The target is the fungal small ribosomal subunit protein uS17c, or possibly one domain of it.

Target sequence: MRQNFKGIVVSSGLMKKTVKVKVIRKILHPKVHKLITLHKNYLAHDEGSVCKNGDLVRIEACRPLSARKRFSVAEILQKAKISQDTIDQANDLTLNK

Starting nanobody, numbered sequentially along the chain: QVQLVESGGGLVQAGDSLTLSCAASGRYFDFLTMGWFRQHPGKEREFVASILLDGDSTYYADSVKGRFTISRDDVKNMVYLQMNSLKPEDTAVYYCAATFLYTDRPGPEYYAYWGQGTQVTVSS

Backbone model:
């Protein structure tokens, strides 16, 4: 079975070739007709160290690279259109603190 | 590519209510943080409200807390600003804005996509 998820990079550069990706899933509850938001952070391998906070990525399950790293970045779906200085400021005050 | 179109502005009396709408086009709306900003005549854009991609985390400028409510509809790709108890000092051009940054910061520099704005005028 091949698992893959779309998510937003919420931190990078803390660990070598590793990004934290927040995956959000929306489930339409059939009885109440309301979207239920589920989200979870995953560590993903970024071989090229090219992902930055705010990048929308697709991650795929891979052979465990460490105890906690079981995913890799398969595709960058969209790059953040914000300067690196601004991204660094956002990291200092993000909800991931 | 994200495009934003605001609607619902107009002329109202102090104490009235008004609902602004923002239609978002493009992919990946579910992953956007959405916000509202406003620009008073002769001033810089200021933060009004934001709603994070989880749909439950909302943030408000002190001047609008308790009066304004931001919400989103991820099925229709819509963001709303319910404005109650409007005051003349709420008179401004209101902008819908969006970003893929995961942040609760209110600065306009964190938002990459902007609508063209809708005028709200509150007369006494």
């Amino acid at each position: 079975m091949r698992q893959n998820f779309k998510g937003i990079v919420v931190s990078s550069g803390l660990m070598k070739k590793t990004v934290k990706v927040k995956v959000i899933r929306k489930i339409l509850h059939p009885k109440v007709h309301k979207l239920i938001t589920l989200h979870k952070n995953y560590l993903a391998h970024d071989e090229g160290s090219v992902c930055k906070n705010g990048d929308l990525v697709r991650i795929e399950a891979c052979r465990p690279l460490s105890a906690r790293k079981r995913f890799s970045v398969a595709e960058i779906l969209q790059k953040a259109k914000i300067s690196q200085d601004t991204i660094d400021q956002a990291n200092d005050l993000t909800l991931n603190k | 590519q994200v495009q934003l179109v605001e609607s619902g502005g107009g002329l109202v009396q102090a104490g009235d209510s008004l609902t602004l709408s923002c239609a978002a086009s493009g992919r990946y709306f579910d992953f956007l943080t959405m916000g509202w900003f406003r620009q008073h005549p002769g001033k810089e854009r200021e933060f009004v409200a934001s709603i994070l991609l989880d749909g439950d985390s909302t943030y408000y400028a002190d001047s609008v807390k308790g009066r304004f409510t931001i919400s989103r509809d991820d099925v229709k790709n819509m963001v709303y600003l319910q404005m109650n108890s409007l005051k003349p000092e709420d008179t401004a051009v209101y902008y819908c804005a969006a970003t893929f940054l995961y942040t609760d910061r209110p600065g306009p520099e964190y938002y990459a996509y902007w609508g063209q704005g809708t005028q709200v005028t509150v007369s006494s």

Every structure and outcome here is a model's prediction, not an experimental measurement.

The first step is F100M, in CDR3, where the binder's Phe100 rests against target Ile8, Gly54 and Gln78. Introduce F100M and what you get is essentially no shift in predicted binding. Methionine gives up Ile8 but reaches target Leu56, Lys79 and Ala80, so a flexible hydrophobic chain seems able to stand in for the ring. The starting design remains the parent, the best design so far.

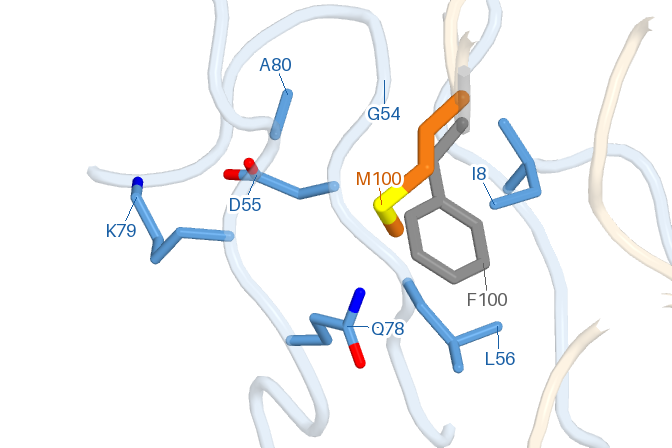
F100M near target Ile8, Gly54, Leu56 and Gln78 to Ala80, with the old side chain gray, the new one orange and target residues blue. Only one of the repeated predictions is pictured each time, with dashes for its possible hydrogen bonds; the text counts only contacts that most of the models share.

Next comes F100Y+T103D+Y111G, all in CDR3. Besides the contacts of Phe100, the binder's Thr103 grazes target Ala90, and its Tyr111 grazes target Ile82. Predicted affinity after these swaps is sharply reduced, and the model cannot place the variant reliably. An added hydroxyl, a new charge or a loop loosened by glycine could each be responsible. The parent stays.

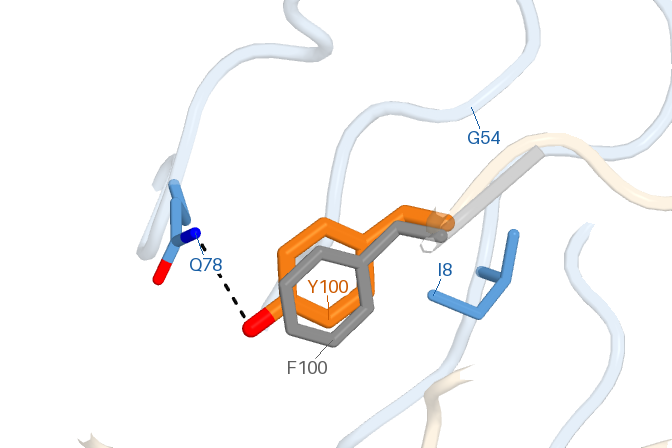
F100Y beside target Ile8, Gly54 and Gln78.

In D30Q+L52E+Y111V, the binder's Asp30 in CDR1 starts against target Lys26, its Leu52 in CDR2 has no lasting contact, and its Tyr111 only brushes Ile82. This variant shows far poorer predicted binding, with no dependable pose, and is dropped. So few direct contacts hardly explain the result, though Leu52 or Tyr111 may support the nanobody's own loops.

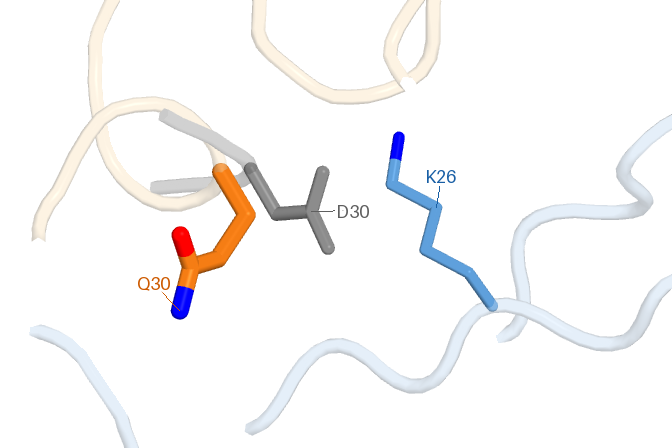
D30Q near target Lys26, with the variant overlaid on the parent's pose.

F31N+Y102R+Y111D replaces three aromatic residues. The binder's Phe31 in CDR1 covers target Lys6, Gly7, Ile8, Ile24 and Leu56, its Tyr102 meets Val10, Lys22 and Leu95, and its Tyr111 again contributes a slight touch. What the trio produces is much weaker modelled binding, without a credible complex. Polar groups probably suit these largely hydrophobic patches badly, and arginine could be repelled by target Lys22, but no single swap can be blamed. None is kept.

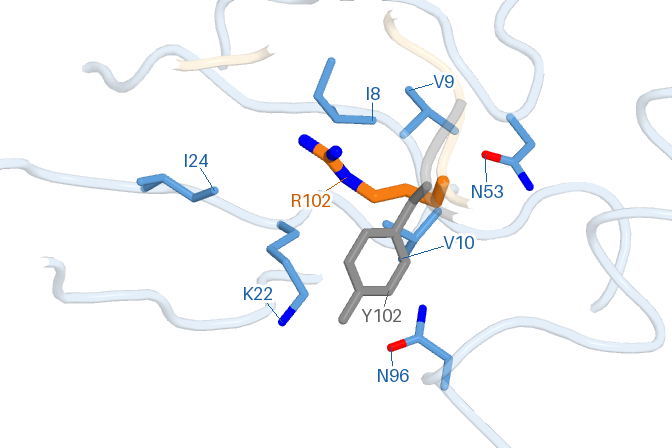
Y102R near target Ile8, Val10, Lys22 and Ile24, with the variant overlaid on the parent's pose.

The following step is Y28D in CDR1, where the binder's Tyr28 lies against target Lys6 and Leu56. Make this swap and predicted binding barely moves. Aspartate forms a salt bridge with Lys6 and still touches Leu56, while the binder's framework Asp74 loses its salt bridge to target Lys26. The gains and losses may simply cancel, and the parent keeps its tyrosine.

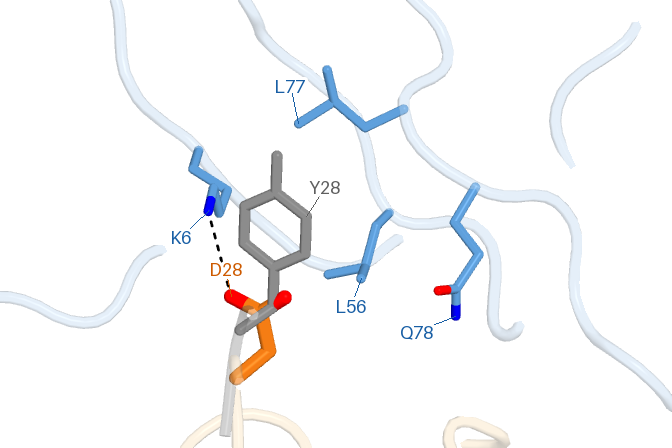
Y28D beside target Lys6, Leu56, Leu77 and Gln78.

Y28Q+E109Y+Y111L changes that same tyrosine along with two CDR3 residues: Glu109, which skims target Ile82 and Thr86, and Tyr111, which skims Ile82. Computed affinity is greatly reduced, no trustworthy pose emerges, and the parent stands. Every variant lacking Tyr111 has fared this way, which hints at a role in shaping CDR3, although each carries other swaps too.

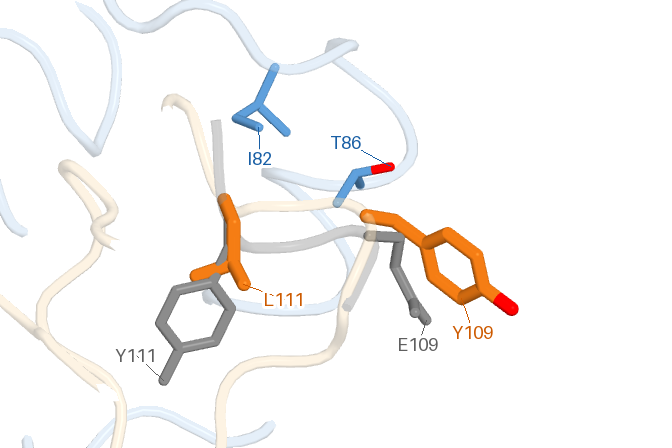
E109Y and Y111L near target Ile82 and Thr86, with the variant overlaid on the parent's pose.

L53W+Y59W+R105W introduces three tryptophans. In the binder's CDR2, Leu53 contacts target Ile24 and Tyr59 just reaches Leu95. In CDR3, Arg105 hydrogen-bonds to the backbone of target Gln89 and leans on Leu93. The variant shows far poorer predicted binding and cannot be positioned with confidence. The bulky rings may crowd the interface, or the arginine's hydrogen bond may be missed. The swaps are discarded.

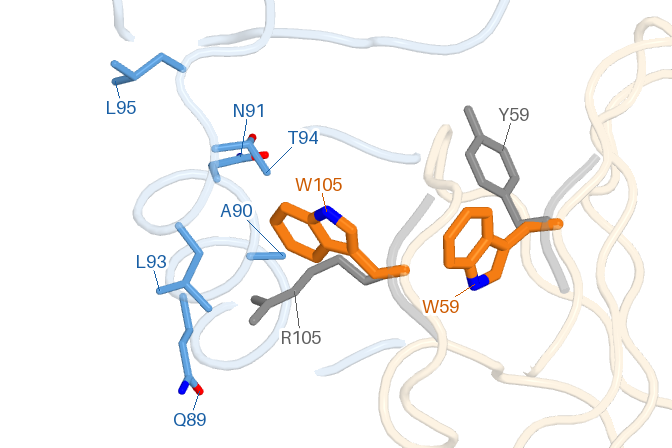
R105W and Y59W near target Gln89, Ala90, Leu93 and Leu95.

F31I+D54A+Y110S involves all three binder loops. Phe31 covers the patch around target Ile8, and Asp54 lightly touches target Thr37 and His39. Tyr110 lies along the target helix at Thr86, Gln89 and Ala90, hydrogen-bonding to Gln89. These swaps produce much weaker predicted binding, again with no reliable pose. Removing two well-packed rings at once is a plausible cause, and the parent is retained.

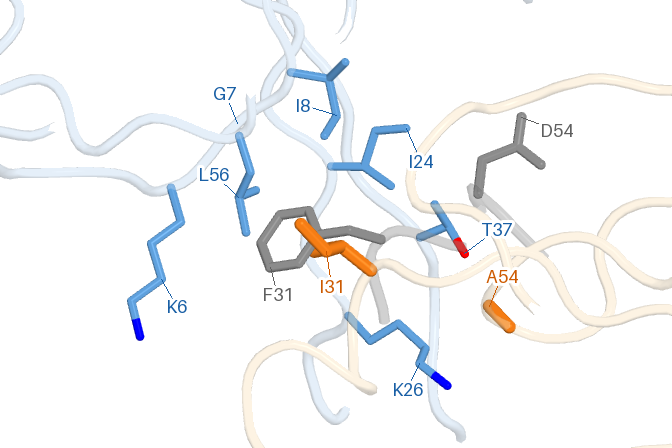
F31I and D54A near target Lys6, Ile8, Ile24, Lys26, Thr37 and Leu56.

In D30E+Y102I+Y110F, the binder's Asp30 begins against target Lys26, its Tyr102 against Val10, Lys22 and Leu95, and its Tyr110 on the helix, bonded to Gln89. Introduce these swaps and you get an improvement in predicted binding. Glu30 makes no steady contact. Ile102 trades Val10 for Ile8 while keeping Lys22 and Leu95, and Phe110 preserves the helix packing without the hydrogen bond. Purely hydrophobic side chains may fit these two sites better, though the credit cannot be divided. This variant becomes the parent.

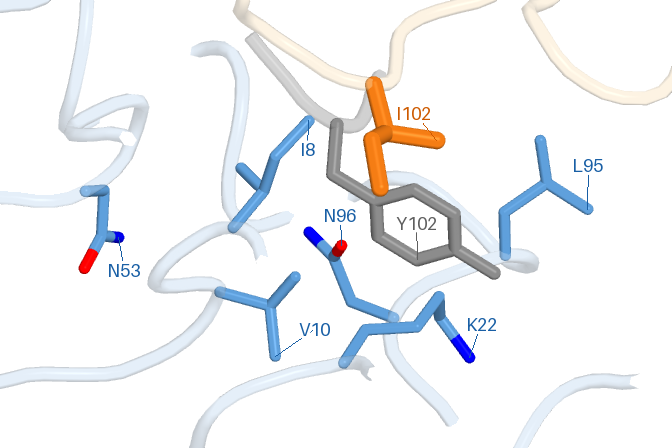
Y102I among target Ile8, Val10, Lys22 and Leu95.

Y28D now returns in the new parent, whose Tyr28 touches target Leu77 as well as Lys6 and Leu56. Predicted affinity after the swap is reduced. The salt bridge to Lys6 forms again, but the Leu77 contact goes, and the binder's Ile102 loses target Leu95. The ring apparently has more packing to lose in this setting, which would explain why an earlier neutral swap now carries a cost. Tyr28 stays.

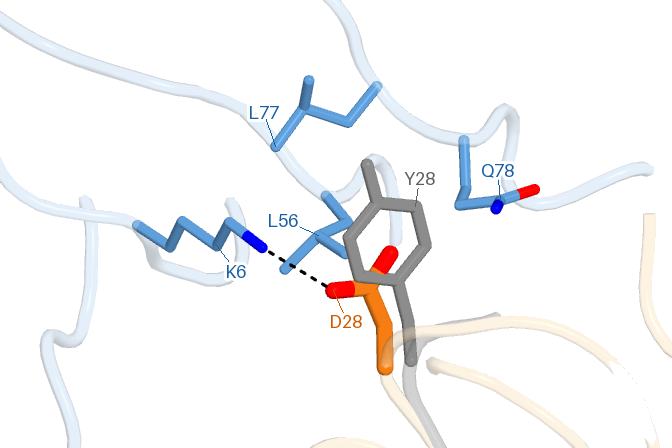
Y28D beside target Lys6, Leu56, Leu77 and Gln78.

The next step is F100R. In this parent, the binder's Phe100 rests on target Gln78. The arginine variant shows poorer predicted binding, even though it touches target Ile8 and hydrogen-bonds to Gln78. Since methionine was tolerated earlier, the likely problem is the charge, which is costly to shield from water and sits near target Lys79. Phenylalanine is kept.

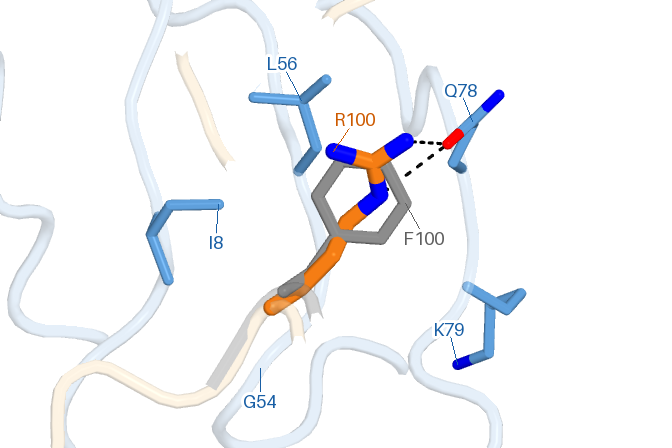
F100R near target Ile8, Gly54, Leu56, Gln78 and Lys79.

Y28N+L101Q+D104N places three amides in the binder. Tyr28 contacts target Lys6, Leu56 and Leu77, Leu101 in CDR3 sits against Ile82 and Ile87, and Asp104 grazes Leu93. What this produces is far weaker computed binding. Asn28 hydrogen-bonds to Lys6 but loses Leu77, Gln101 keeps only Ile87, and Asn104 has no stable contact. Lost hydrophobic packing at positions 28 and 101 probably contributes, though their shares are unknown. The parent is unchanged.

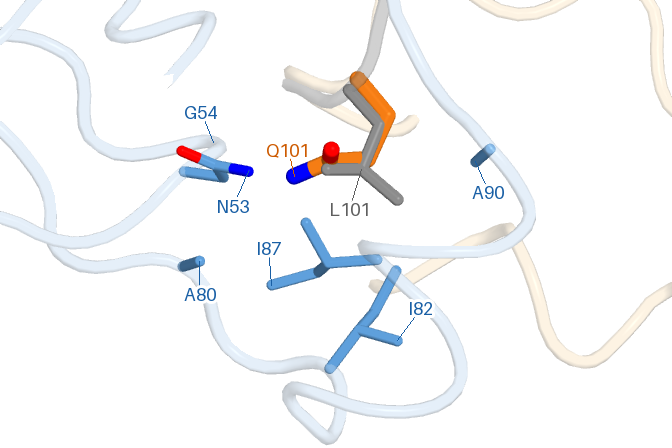
L101Q near target Asn53, Gly54, Ile82, Ile87 and Ala90.

L53Y alters CDR2, where the binder's Leu53 touches target Ile24 and makes a backbone hydrogen bond with Lys26. With L53Y you get an improvement in predicted binding. Tyrosine keeps both interactions, extends to target Lys22, Thr37 and His39, and hydrogen-bonds to His39. Elsewhere, the binder's Phe31 regains Ile24 and its Phe100 regains Ile8. The ring seems to cover strand surface that leucine cannot reach, while offering its hydroxyl to a polar partner. This is the new parent.

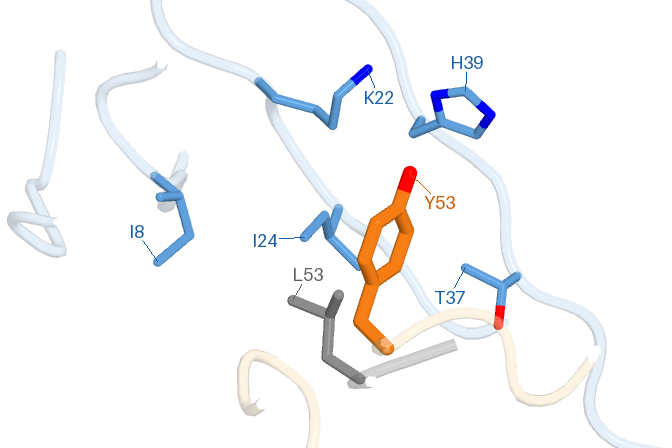
L53Y among target Ile8, Lys22, Ile24, Thr37 and His39.

Now F31I is made alone. The binder's Phe31 spans target Lys6, Ile8, Ile24 and Leu56. Modelled affinity after the swap is greatly reduced. Isoleucine keeps the three hydrophobic partners but loses Lys6, and the hydrogen bond between binder Tyr53 and target His39 disappears. Hydrophobicity alone seems insufficient here, perhaps because a flat ring seats the surrounding loops in a way that a branched chain cannot. Phe31 stays.

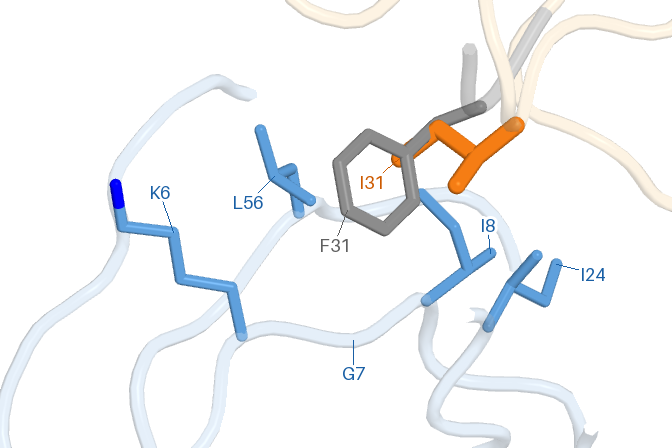
F31I beside target Lys6, Gly7, Ile8, Ile24 and Leu56.

E30D restores the binder's original residue at position 30, where Glu30 now rests against target Lys26. The variant shows about the same predicted binding. Aspartate also contacts Lys26, so either acid appears to serve. This suggests that the earlier three-swap gain owes more to Y102I, Y110F or both. The parent keeps Glu30.

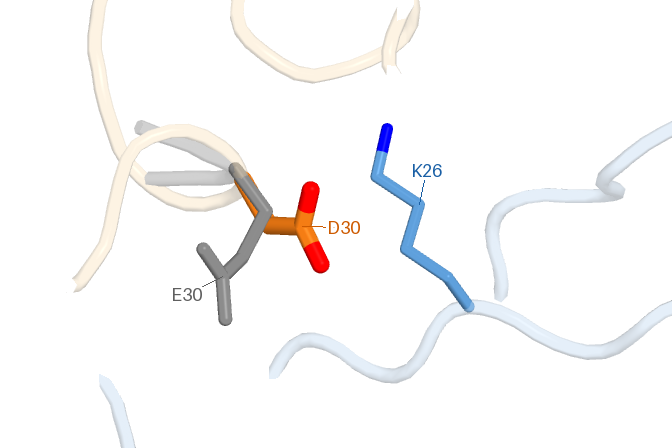
E30D next to target Lys26.

F31V revisits the binder's ring that covers target Lys6, Ile8, Ile24 and Leu56. What it produces is weaker predicted binding. Valine holds only Ile8 and Ile24, and the binder's Tyr28 also loses Lys6. This again points to a need for the ring's breadth, although the contacts do not explain why valine costs less than isoleucine. The swap is not adopted.

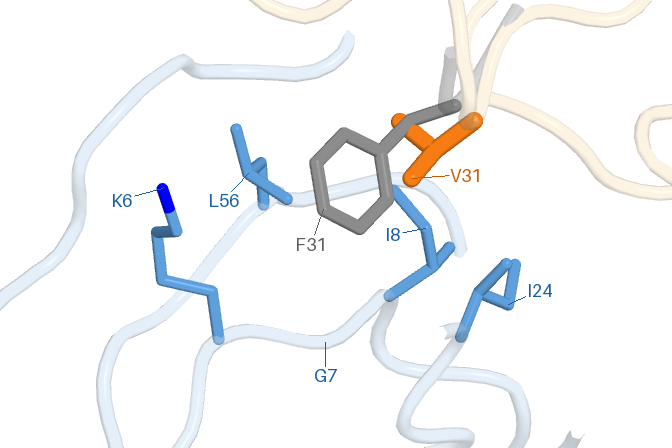
F31V beside target Lys6, Gly7, Ile8, Ile24 and Leu56.

E109K reverses a charge in CDR3, where the binder's Glu109 touches target Thr86. Introduce it and there is no real shift in predicted binding. Lysine keeps Thr86 and adds a hydrogen bond to target Gln89, while the binder's Arg105 loses Leu93 and its Asp104 comes close to the like-charged target Asp92. These effects may offset each other, or charge may matter little at this position. The parent stays.

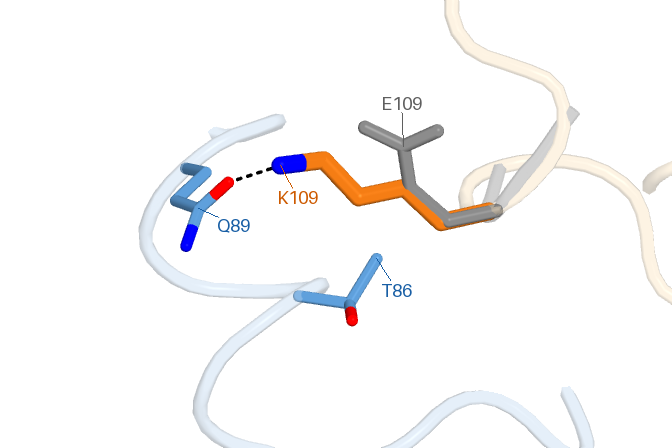
E109K near target Thr86 and Gln89.

The best design overall carries D30E+L53Y+Y102I+Y110F. It is predicted to bind far better than the starting nanobody, with moderate confidence in the modelled interface.

Its sequence: QVQLVESGGGLVQAGDSLTLSCAASGRYFEFLTMGWFRQHPGKEREFVASILYDGDSTYYADSVKGRFTISRDDVKNMVYLQMNSLKPEDTAVYYCAATFLITDRPGPEFYAYWGQGTQVTVSS

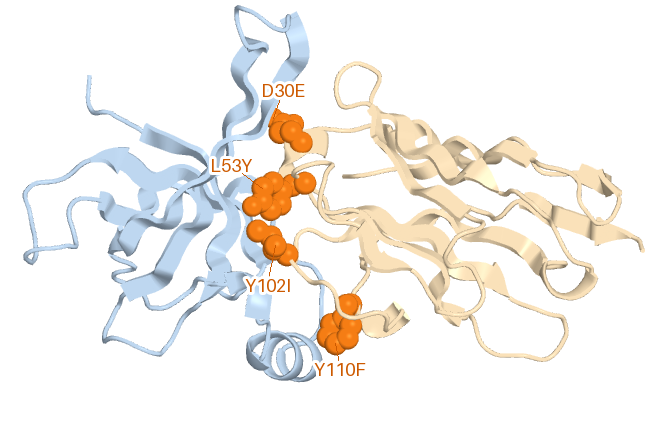
The whole final complex, with the target pale blue, the binder pale orange and side chains that differ from the start shown as orange spheres.

On the target's strands, the predictions favor broad aromatic cover. The binder's Phe31 lies over target Lys6, Ile8, Ile24 and Leu56, and its Tyr28 reaches Leu56 and Leu77. Tyr53, the only swap to give a predicted gain by itself, extends the binder to target Thr37 and His39. Beside target Lys26, either acid serves at binder position 30, and the binder's Asp74 supplies a salt bridge.

In CDR3, the predictions favor hydrophobic side chains: phenylalanine at 100 near target Ile8 and Gln78 (methionine is comparable in the starting design), leucine at 101 against Ile82, isoleucine at 102 by Ile8 and Leu95, and phenylalanine at 110 along the helix. The support for the last three comes only from combined swaps. The binder's Arg105 adds a bond to the backbone of target Gln89, and position 109 accepts either charge.

The predictions argue against branched aliphatic residues at binder position 31, arginine at 100 and small polar residues at 28, and they counsel caution over replacing Tyr111. Against this target, a new hydrogen bond or salt bridge is not predicted to improve binding when hydrophobic packing is given up to make it.